# Shaping a nanobody against a secondary thiamine-phosphate synthase enzyme

A lone tryptophan, set in a loop, marks the binding site on this target, a secondary thiamine-phosphate synthase enzyme from Gammaproteobacteria. The site also includes strands bearing phenylalanines and a helix rich in aspartate. Everything said here about structure and binding comes from computed predictions, not measurements.

Target sequence: MKIYQTTLAFHTSNRGTFNITDDIDDVIAESDISIGLCHVFCQHTSASLIVTENADPTVRQDIEYWMKKNVIDGDRNFHHNYEGDDDMSGHIRTILTETSHTLPISNGELNLGTWQGLFLYEHRIGRFNRQVIVTIQGE

Starting nanobody: EVQLVESGGGLVQAGGSLGLSCSASGLTSLIRSMGWYRQAPGKQREFVARISEELFTRYADTVKGRFTISRDNAKNTVYLQMNSLKPEDTAVYYCSSTTIFNTRYWGQGTLVTVSS

Computed backbone of the complex, before any changes:
Amino acid sequence: MKIYQTTLAFHTSNRGTFNITDDIDDVIAESDISIGLCHVFCQHTSASLIVTENADPTVRQDIEYWMKKNVIDGDRNFHHNYEGDDDMSGHIRTILTETSHTLPISNGELNLGTWQGLFLYEHRIGRFNRQVIVTIQGE
Amino acid sequence: EVQLVESGGGLVQAGGSLGLSCSASGLTSLIRSMGWYRQAPGKQREFVARISEELFTRYADTVKGRFTISRDNAKNTVYLQMNSLKPEDTAVYYCSSTTIFNTRYWGQGTLVTVSS
């Protein structure tokens, strides 16, 4: 049983999603682990991780539309408002999605369905640096 | 099928700059990401930089602050601006892309030589 861990840094440029499946597969290759579990952890309270449909970008466009409509930036009822209109909504969006995922590894790569991608979801407007810890355990 | 063609490699002195480009052709609508890897003699190929259609980027720690990746979605072209080059940056630089079906394509590579 082997354990491998590393941290990936992403530079985000605005609210949106970034398919990071390639980045995780590169880490799996570095680990020399062919079967096991890959745990991915986003070290932030206003960015998160989603596994969703990867082929049609309108799926992620509609997800963002729903989030914007239902989690209002700068909602007048928010008490936490001194760090910009997108800060508290960023926290809520992160709670509504996932801070971490545990994904299967088979044959030295993520064993996702054909239409699944792993995405970093940036909930803040503007430029941020986002860290994701990848922990791989297996054989 | 996706085809990738790199250009811009060459010889440059340490401290200098060099710009690489990579044009994608074929089934480019299937591309989800584009990036750069490099391989020095006797070493394994290593990640350099990646950029999404939404212009999110990731850089290897060894190139942060010196290299900039950018993308022209209309031309299906990715660029790597390399500044403050060091002899350790000498390598064959490969353009890469991955499709929505997890198929990864590689260019033929372009040699960058940094002399002291």

Numbering is sequential along each chain, not an antibody scheme. Every swap is in the binder, and each mutant is built on, and compared with, the best design so far.

## F to S at position 56

Problem: In CDR2, binder F56 lies against target T12, N14, G16, F18 and E122. How does serine alter the interaction?

Solution: The predicted interaction is about the same, so the swap is not kept. S56 still touches target F18 and hydrogen-bonds to the H11 backbone, which may offset the lost packing.

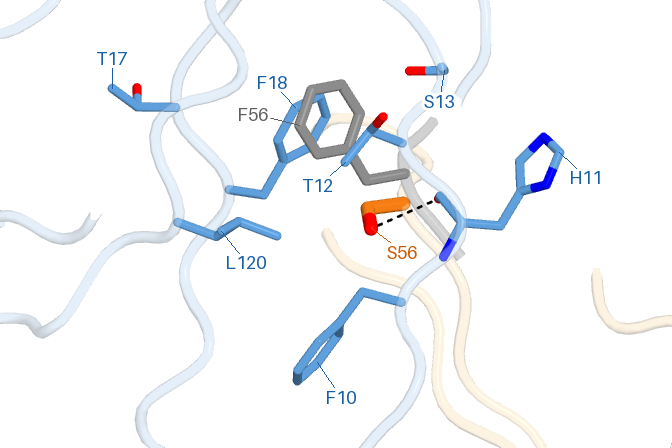
F to S at position 56, old side chain gray and new orange, with target residues including H11, T12 and F18 in blue. These views use one predicted model apiece and draw its polar contacts as dashes; the text goes by what most predictions agree on, which may be fewer bonds.

## R to Y at position 32

Problem: In CDR1, binder R32 touches target N19 and forms a salt bridge with D22. Is the tyrosine mutant predicted to bind more tightly or more loosely?

Solution: More tightly, by prediction, and it is carried forward. Y32 keeps the N19 contact without the salt bridge, while binder I100 gains contact with target W115. The ring may help the neighboring CDR3 loop settle.

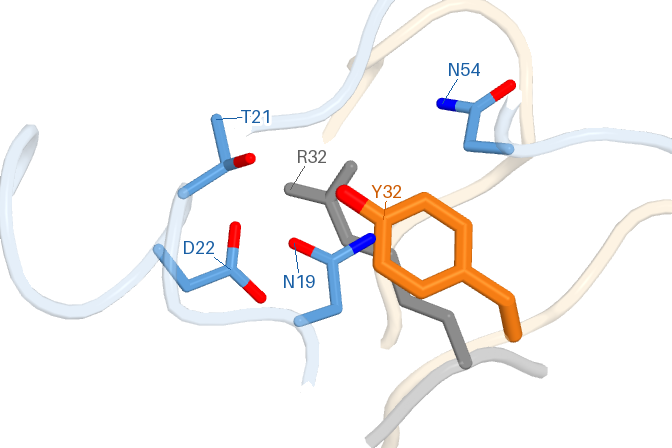
R to Y at position 32, beside target N19, T21, D22 and N54.

## I to T at position 100

Problem: In CDR3, binder I100 rests on target A55 and W115, and its backbone hydrogen-bonds to N54. Does threonine hurt binding?

Solution: No, it is predicted to be essentially neutral, and I100 stays. T100 touches target N54 and A55 and bonds backbone to backbone with W115, apparently an even trade.

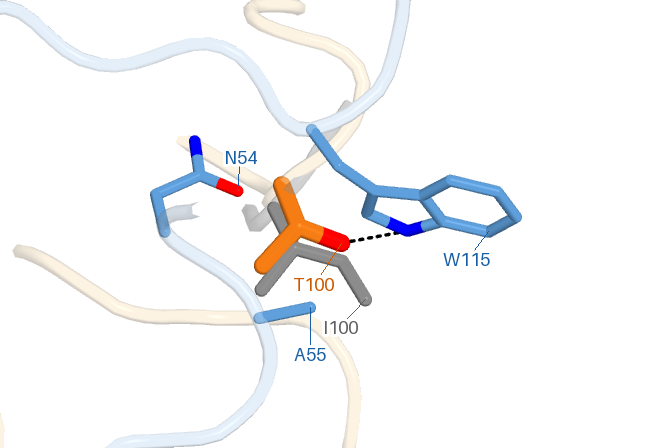
I to T at position 100, near target N54, A55 and W115.

## F to S at position 56 and F to P at position 101

Problem: Binder F56 now touches target T12 and F18, while binder F101 in CDR3 meets target T114 and W115. Is the serine and proline mutant a downgrade?

Solution: No, it is a predicted upgrade, and both swaps are kept. S56 touches target F18 and bonds to the H11 backbone. P101 retains the old contacts and adds a backbone hydrogen bond to target N54. Serine alone makes little difference on the starting design, so proline may be the contributor, perhaps by stiffening CDR3.

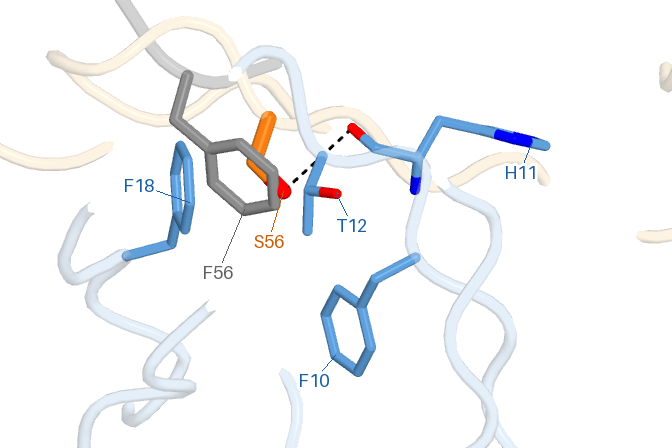
F to S at position 56, with target F10, H11, T12 and F18.

## R to V at position 50 and R to H at position 58

Problem: In CDR2, binder R50 touches target D22 and forms salt bridges with D23 and D26. Binder R58 lies on target L8 and F10 and pairs with D23. With valine and histidine in their places, is binding predicted to drop?

Solution: Yes, it is predicted to drop steeply, and both arginines stay. The mutant cannot be placed reliably on the target. Removing positive charge opposite the acidic helix is a likely cause, though the two effects cannot be separated.

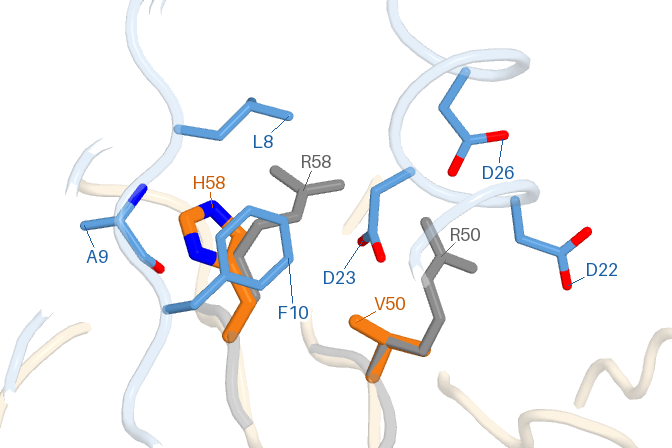
R to V at position 50 and R to H at position 58, overlaid on the earlier pose near target F10, D22, D23 and D26.

## R to Y at position 50

Problem: Binder R50, the partner of target D23 and D26, now changes alone. Is tyrosine positive, negative or null for predicted affinity?

Solution: Strongly negative, most likely, so R50 stays. Again no dependable binding arrangement emerges from the prediction. A neutral ring presumably cannot replace a charge that engages both carboxylates.

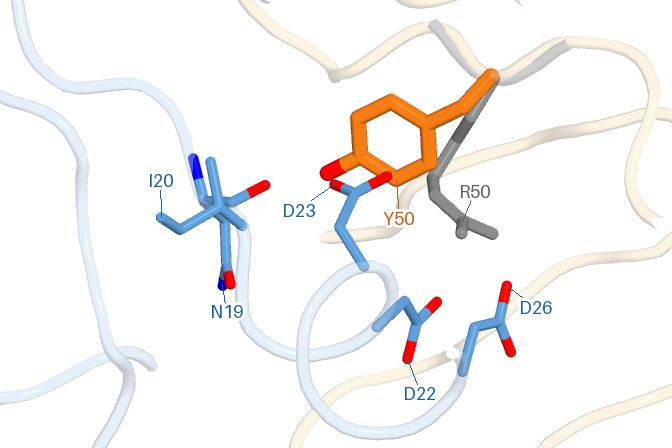
R to Y at position 50, overlaid on the earlier pose near target D22, D23 and D26.

## Y to R at position 32

Problem: Binder Y32 now touches target N19 and hydrogen-bonds to D22. How does restoring arginine alter the interaction?

Solution: The predicted interaction is greatly diminished, and Y32 stays. R32 only grazes target N54, without recovering its salt bridge, and binder P101 loses its bond to N54. Arginine may fit poorly beside the altered CDR3.

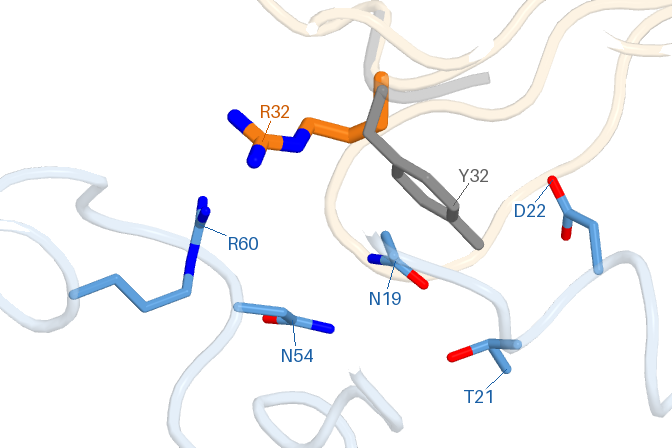
Y to R at position 32, among target N19, D22, N54 and R60.

## N to Y at position 102

Problem: In CDR3, binder N102 only brushes target T21. Does tyrosine make a tighter or a looser binder in the model?

Solution: A much looser one is predicted, so the swap is dropped. Y102 rests on target D25 and hydrogen-bonds to it, but binder P101 loses its bond to target N54. The bulky ring may gain its contact by pulling CDR3 out of place.

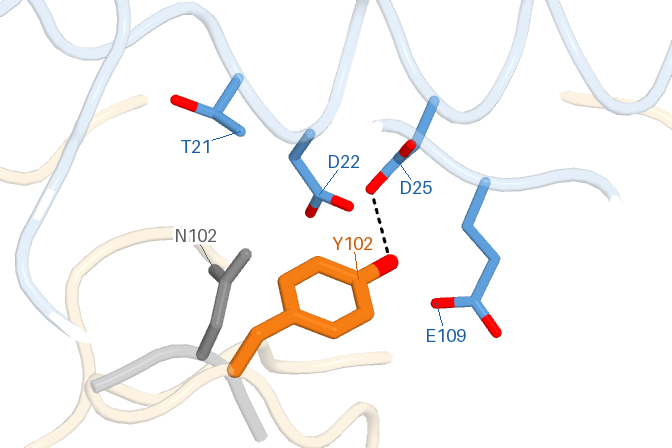
N to Y at position 102, near target T21, D22, D25 and E109.

## Y to I at position 59 and T to L at position 98

Problem: Binder Y59 in CDR2 leans on target H11, and binder T98 in CDR3 hydrogen-bonds to target D22. Do isoleucine and leucine hurt binding?

Solution: Yes, predicted binding suffers, and neither is kept. I59 has no lasting contact, while L98 touches target N19 and D22 without the bond. Binder Y32 shifts toward target N54, and both Y32 and binder S33 lose their bonds to D22. Either swap could be responsible.

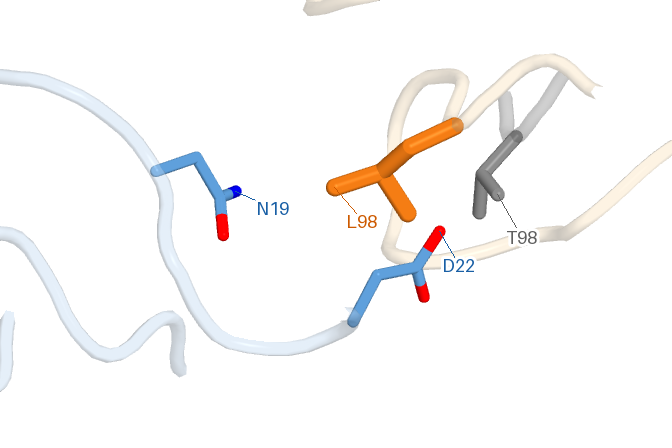
T to L at position 98, beside target N19 and D22.

## Y to T at position 32 and R to N at position 104

Problem: Binder Y32 contacts target N19 and D22, and binder R104 in CDR3 forms salt bridges with target D22 and D26. Should the threonine and asparagine mutant count as a downgrade?

Solution: Yes, a large predicted downgrade, and it is set aside. Neither new residue holds a steady contact. Both are probably too short to reach the target, though their shares of the loss are unknown.

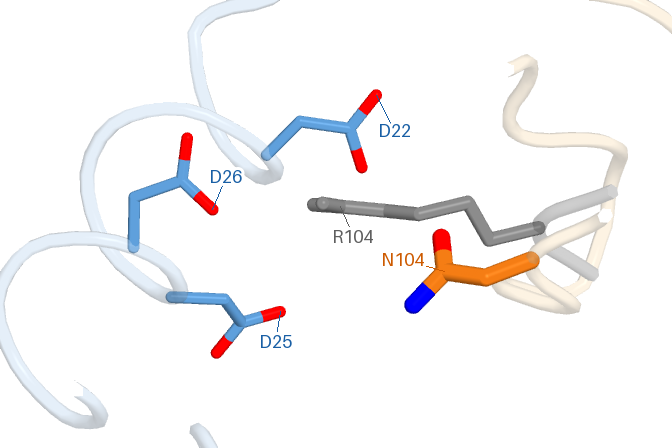
R to N at position 104, opposite target D22, D25 and D26.

## S to Y at position 52

Problem: In CDR2, binder S52 scarcely reaches target F18. If tyrosine is introduced, is binding predicted to drop?

Solution: No, it is predicted to rise, and this becomes the best design so far. Y52 nestles against target F10, F18 and N19 and hydrogen-bonds to D23. Its ring seems to fill an aromatic gap while its hydroxyl reaches the helix, outweighing the bonds that binder Y32 and S33 lose with target D22.

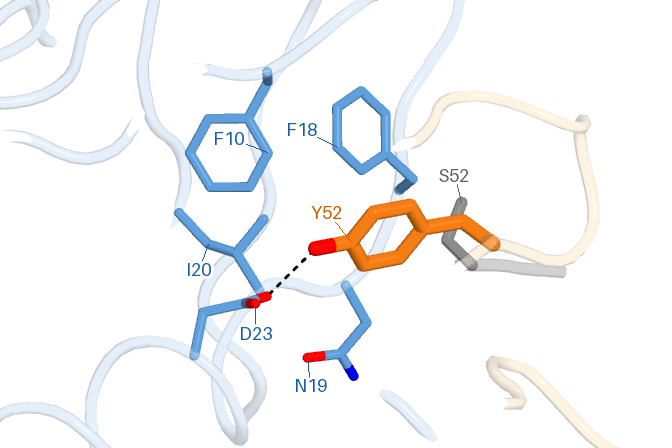
S to Y at position 52, among target F10, F18, N19 and D23.

## R to K at position 58

Problem: Binder R58 stretches across target L8, A9 and F10 and pairs with D23. How does lysine rate for predicted affinity: positive, negative or null?

Solution: Negative, the prediction suggests, so R58 stays. K58 keeps the salt bridge but loses target A9, and binder E54 loses a hydrogen bond to target S13. Arginine's broad, flat tip may matter as well as its charge.

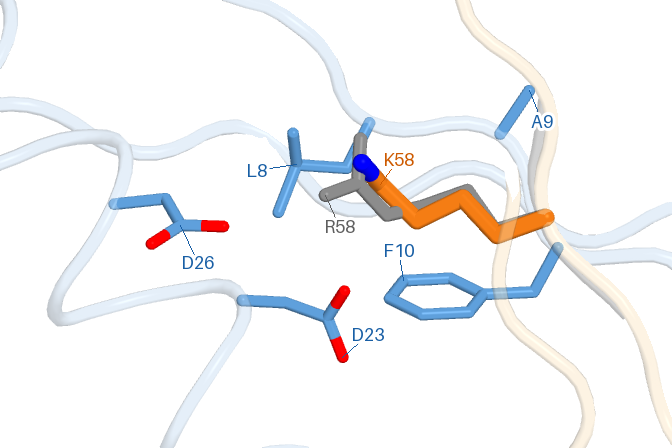
R to K at position 58, with target L8, A9, F10 and D23.

## Y to I at position 52

Problem: Binder Y52 contacts target F10, F18 and N19 and bonds to D23. What does isoleucine do to the interaction?

Solution: The modelled interaction is sharply diminished, and Y52 stays. I52 still touches both target phenylalanines but misses N19 and D23. Hydrophobic contact alone appears insufficient without tyrosine's reach and hydroxyl.

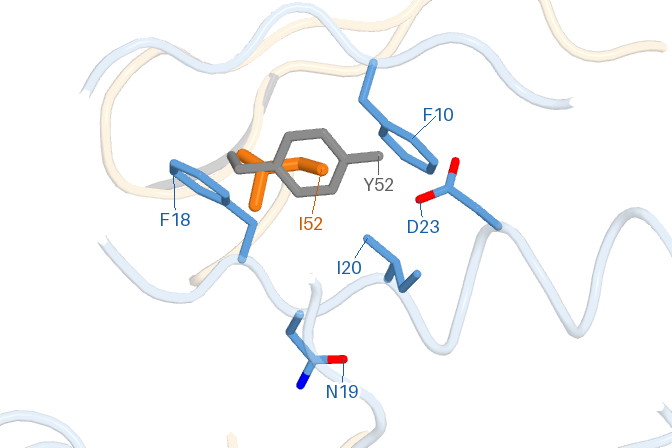
Y to I at position 52, among target F10, F18, N19 and D23.

## S to E at position 56

Problem: Binder S56 now sits against target T12 and F18 and bonds to the S13 backbone. Is the glutamate mutant expected to be tighter or looser?

Solution: Far looser, by prediction, so S56 stays. E56 bonds backbone to backbone with target H11, while binder Y52 loses its packing on target F10, F18 and N19. A long, charged side chain here may unseat the nearby ring.

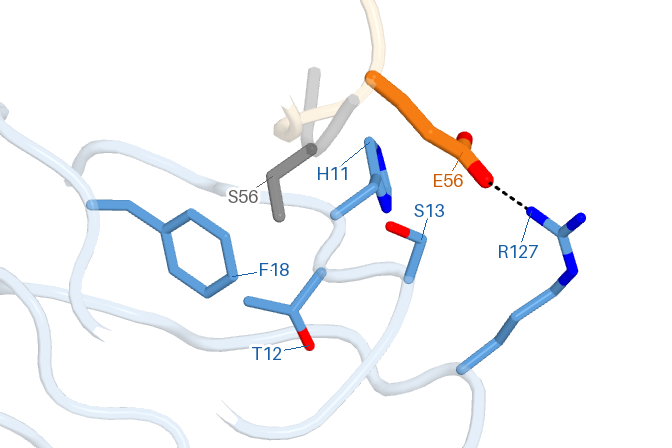
S to E at position 56, near target H11, T12, S13 and F18.

## Y to F at position 32 and T to I at position 98

Problem: Binder Y32 touches target N19, and binder T98 hydrogen-bonds to target D22. Do phenylalanine and isoleucine hurt binding?

Solution: Yes, binding is predicted to suffer, and neither is kept. F32 still touches target N19, whereas I98 meets D22 without bonding to it. That missing bond is a plausible cause, but the pair does not isolate it.

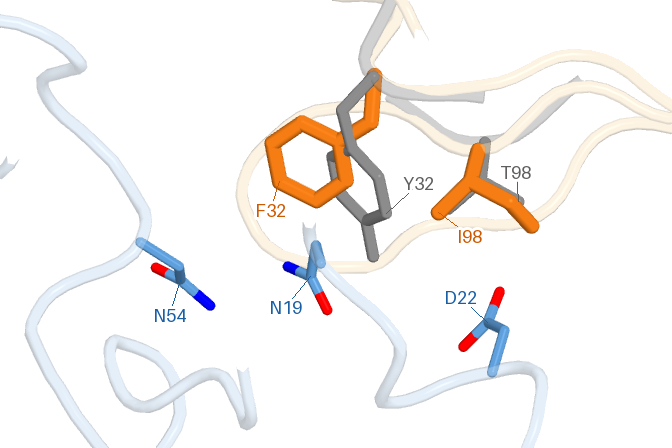
Y to F at position 32 and T to I at position 98, with target N19, D22 and N54.

## S to W at position 56 and T to H at position 57

Problem: Binder S56 contacts target T12, S13 and F18, and its neighbor T57 bonds backbone to backbone with target H11. Are tryptophan and histidine a step down?

Solution: Yes, a predicted step down, and both are dropped. W56 spreads over target T12, G16, F18, L120 and E122 and bonds to N14, while H57 keeps the backbone bond. However, binder Y52 loses target N19 and binder Y59 loses target H11. The added bulk may displace more useful contacts.

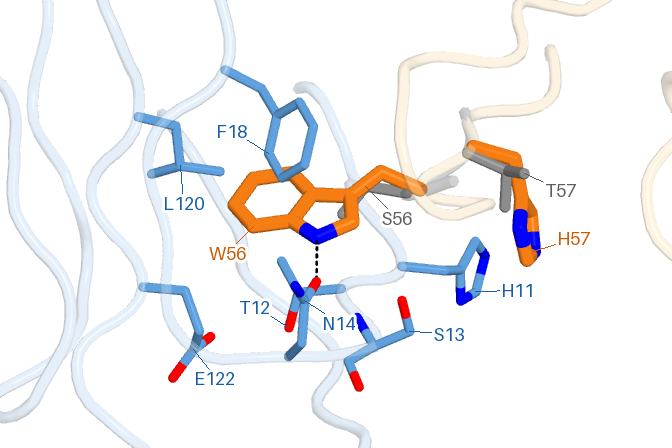
S to W at position 56 and T to H at position 57, near target H11, N14, F18 and E122.

## L to Q at position 55

Problem: In CDR2, binder L55 makes only glancing contact with target S13. With glutamine there, is binding predicted to fall?

Solution: No, it is predicted to stay about level, and L55 remains. Q55 also just skims S13, so this side chain probably contributes little.

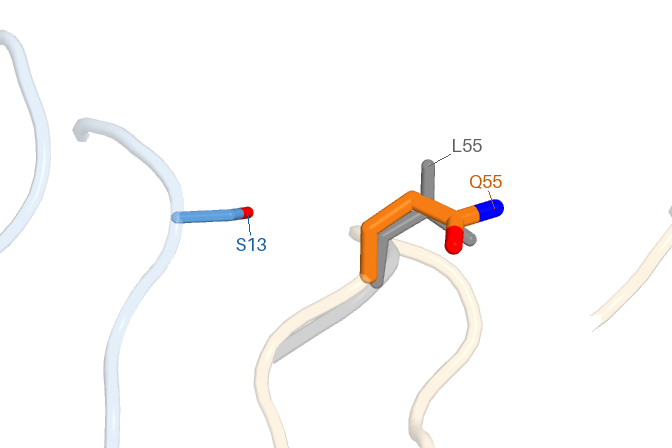
L to Q at position 55, beside target S13.

## L to P at position 55 and T to N at position 98

Problem: Binder L55 skims target S13, and binder T98 bonds to target D22. Are proline and asparagine together positive, negative or null for predicted affinity?

Solution: Most likely negative, by prediction, and neither is kept. P55 presses on target S13, but binder E54 loses its hydrogen bonds there. N98 touches target D22 without bonding. A distorted CDR2, the lost threonine bond, or both could explain the result.

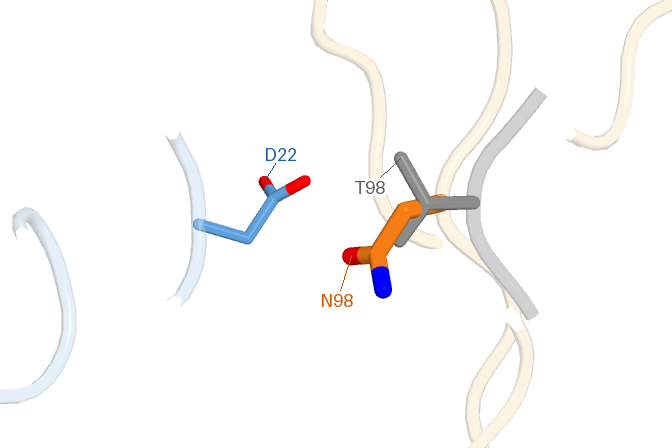
T to N at position 98, beside target D22.

## The resulting design

The best design overall carries R to Y at position 32, S to Y at position 52, F to S at position 56 and F to P at position 101. It is predicted to bind far better than the start, with a confidently modelled interface.

Final sequence: EVQLVESGGGLVQAGGSLGLSCSASGLTSLIYSMGWYRQAPGKQREFVARIYEELSTRYADTVKGRFTISRDNAKNTVYLQMNSLKPEDTAVYYCSSTTIPNTRYWGQGTLVTVSS

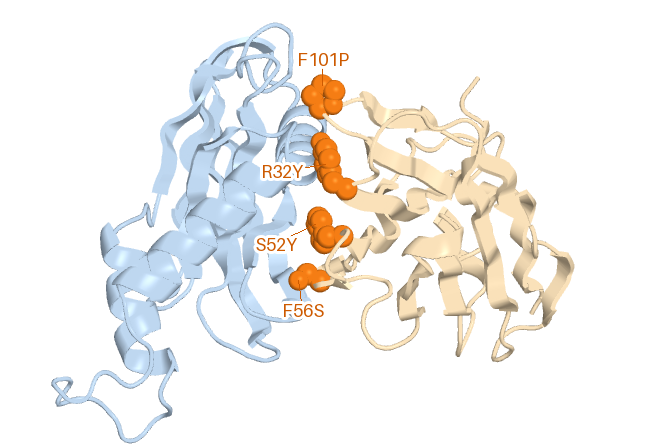
The final complex, target pale blue and binder pale orange, with side chains that differ from the start as orange spheres.

## What this target wants

Opposite the target's acidic D22, D23 and D26, the predictions favor arginines at binder positions 50, 58 and 104. They also favor threonine at 98, whose replacements all lose its bond to D22, although 98 and 104 change only in paired swaps.

Along the target's strands, they favor tyrosine at binder position 52, linking target F10 and F18 to D23, with a backbone bond from binder position 57 to target H11. Serine fits at 56. Near target N19, N54 and W115, they favor binder Y32 and probably P101.

The predictions disfavor removing the arginines, placing glutamate at 56 or isoleucine at 52, and adding a bulky ring at 102. Extra contacts appear to be a poor bargain when they unseat binder Y52 or break the bond between binder P101 and target N54.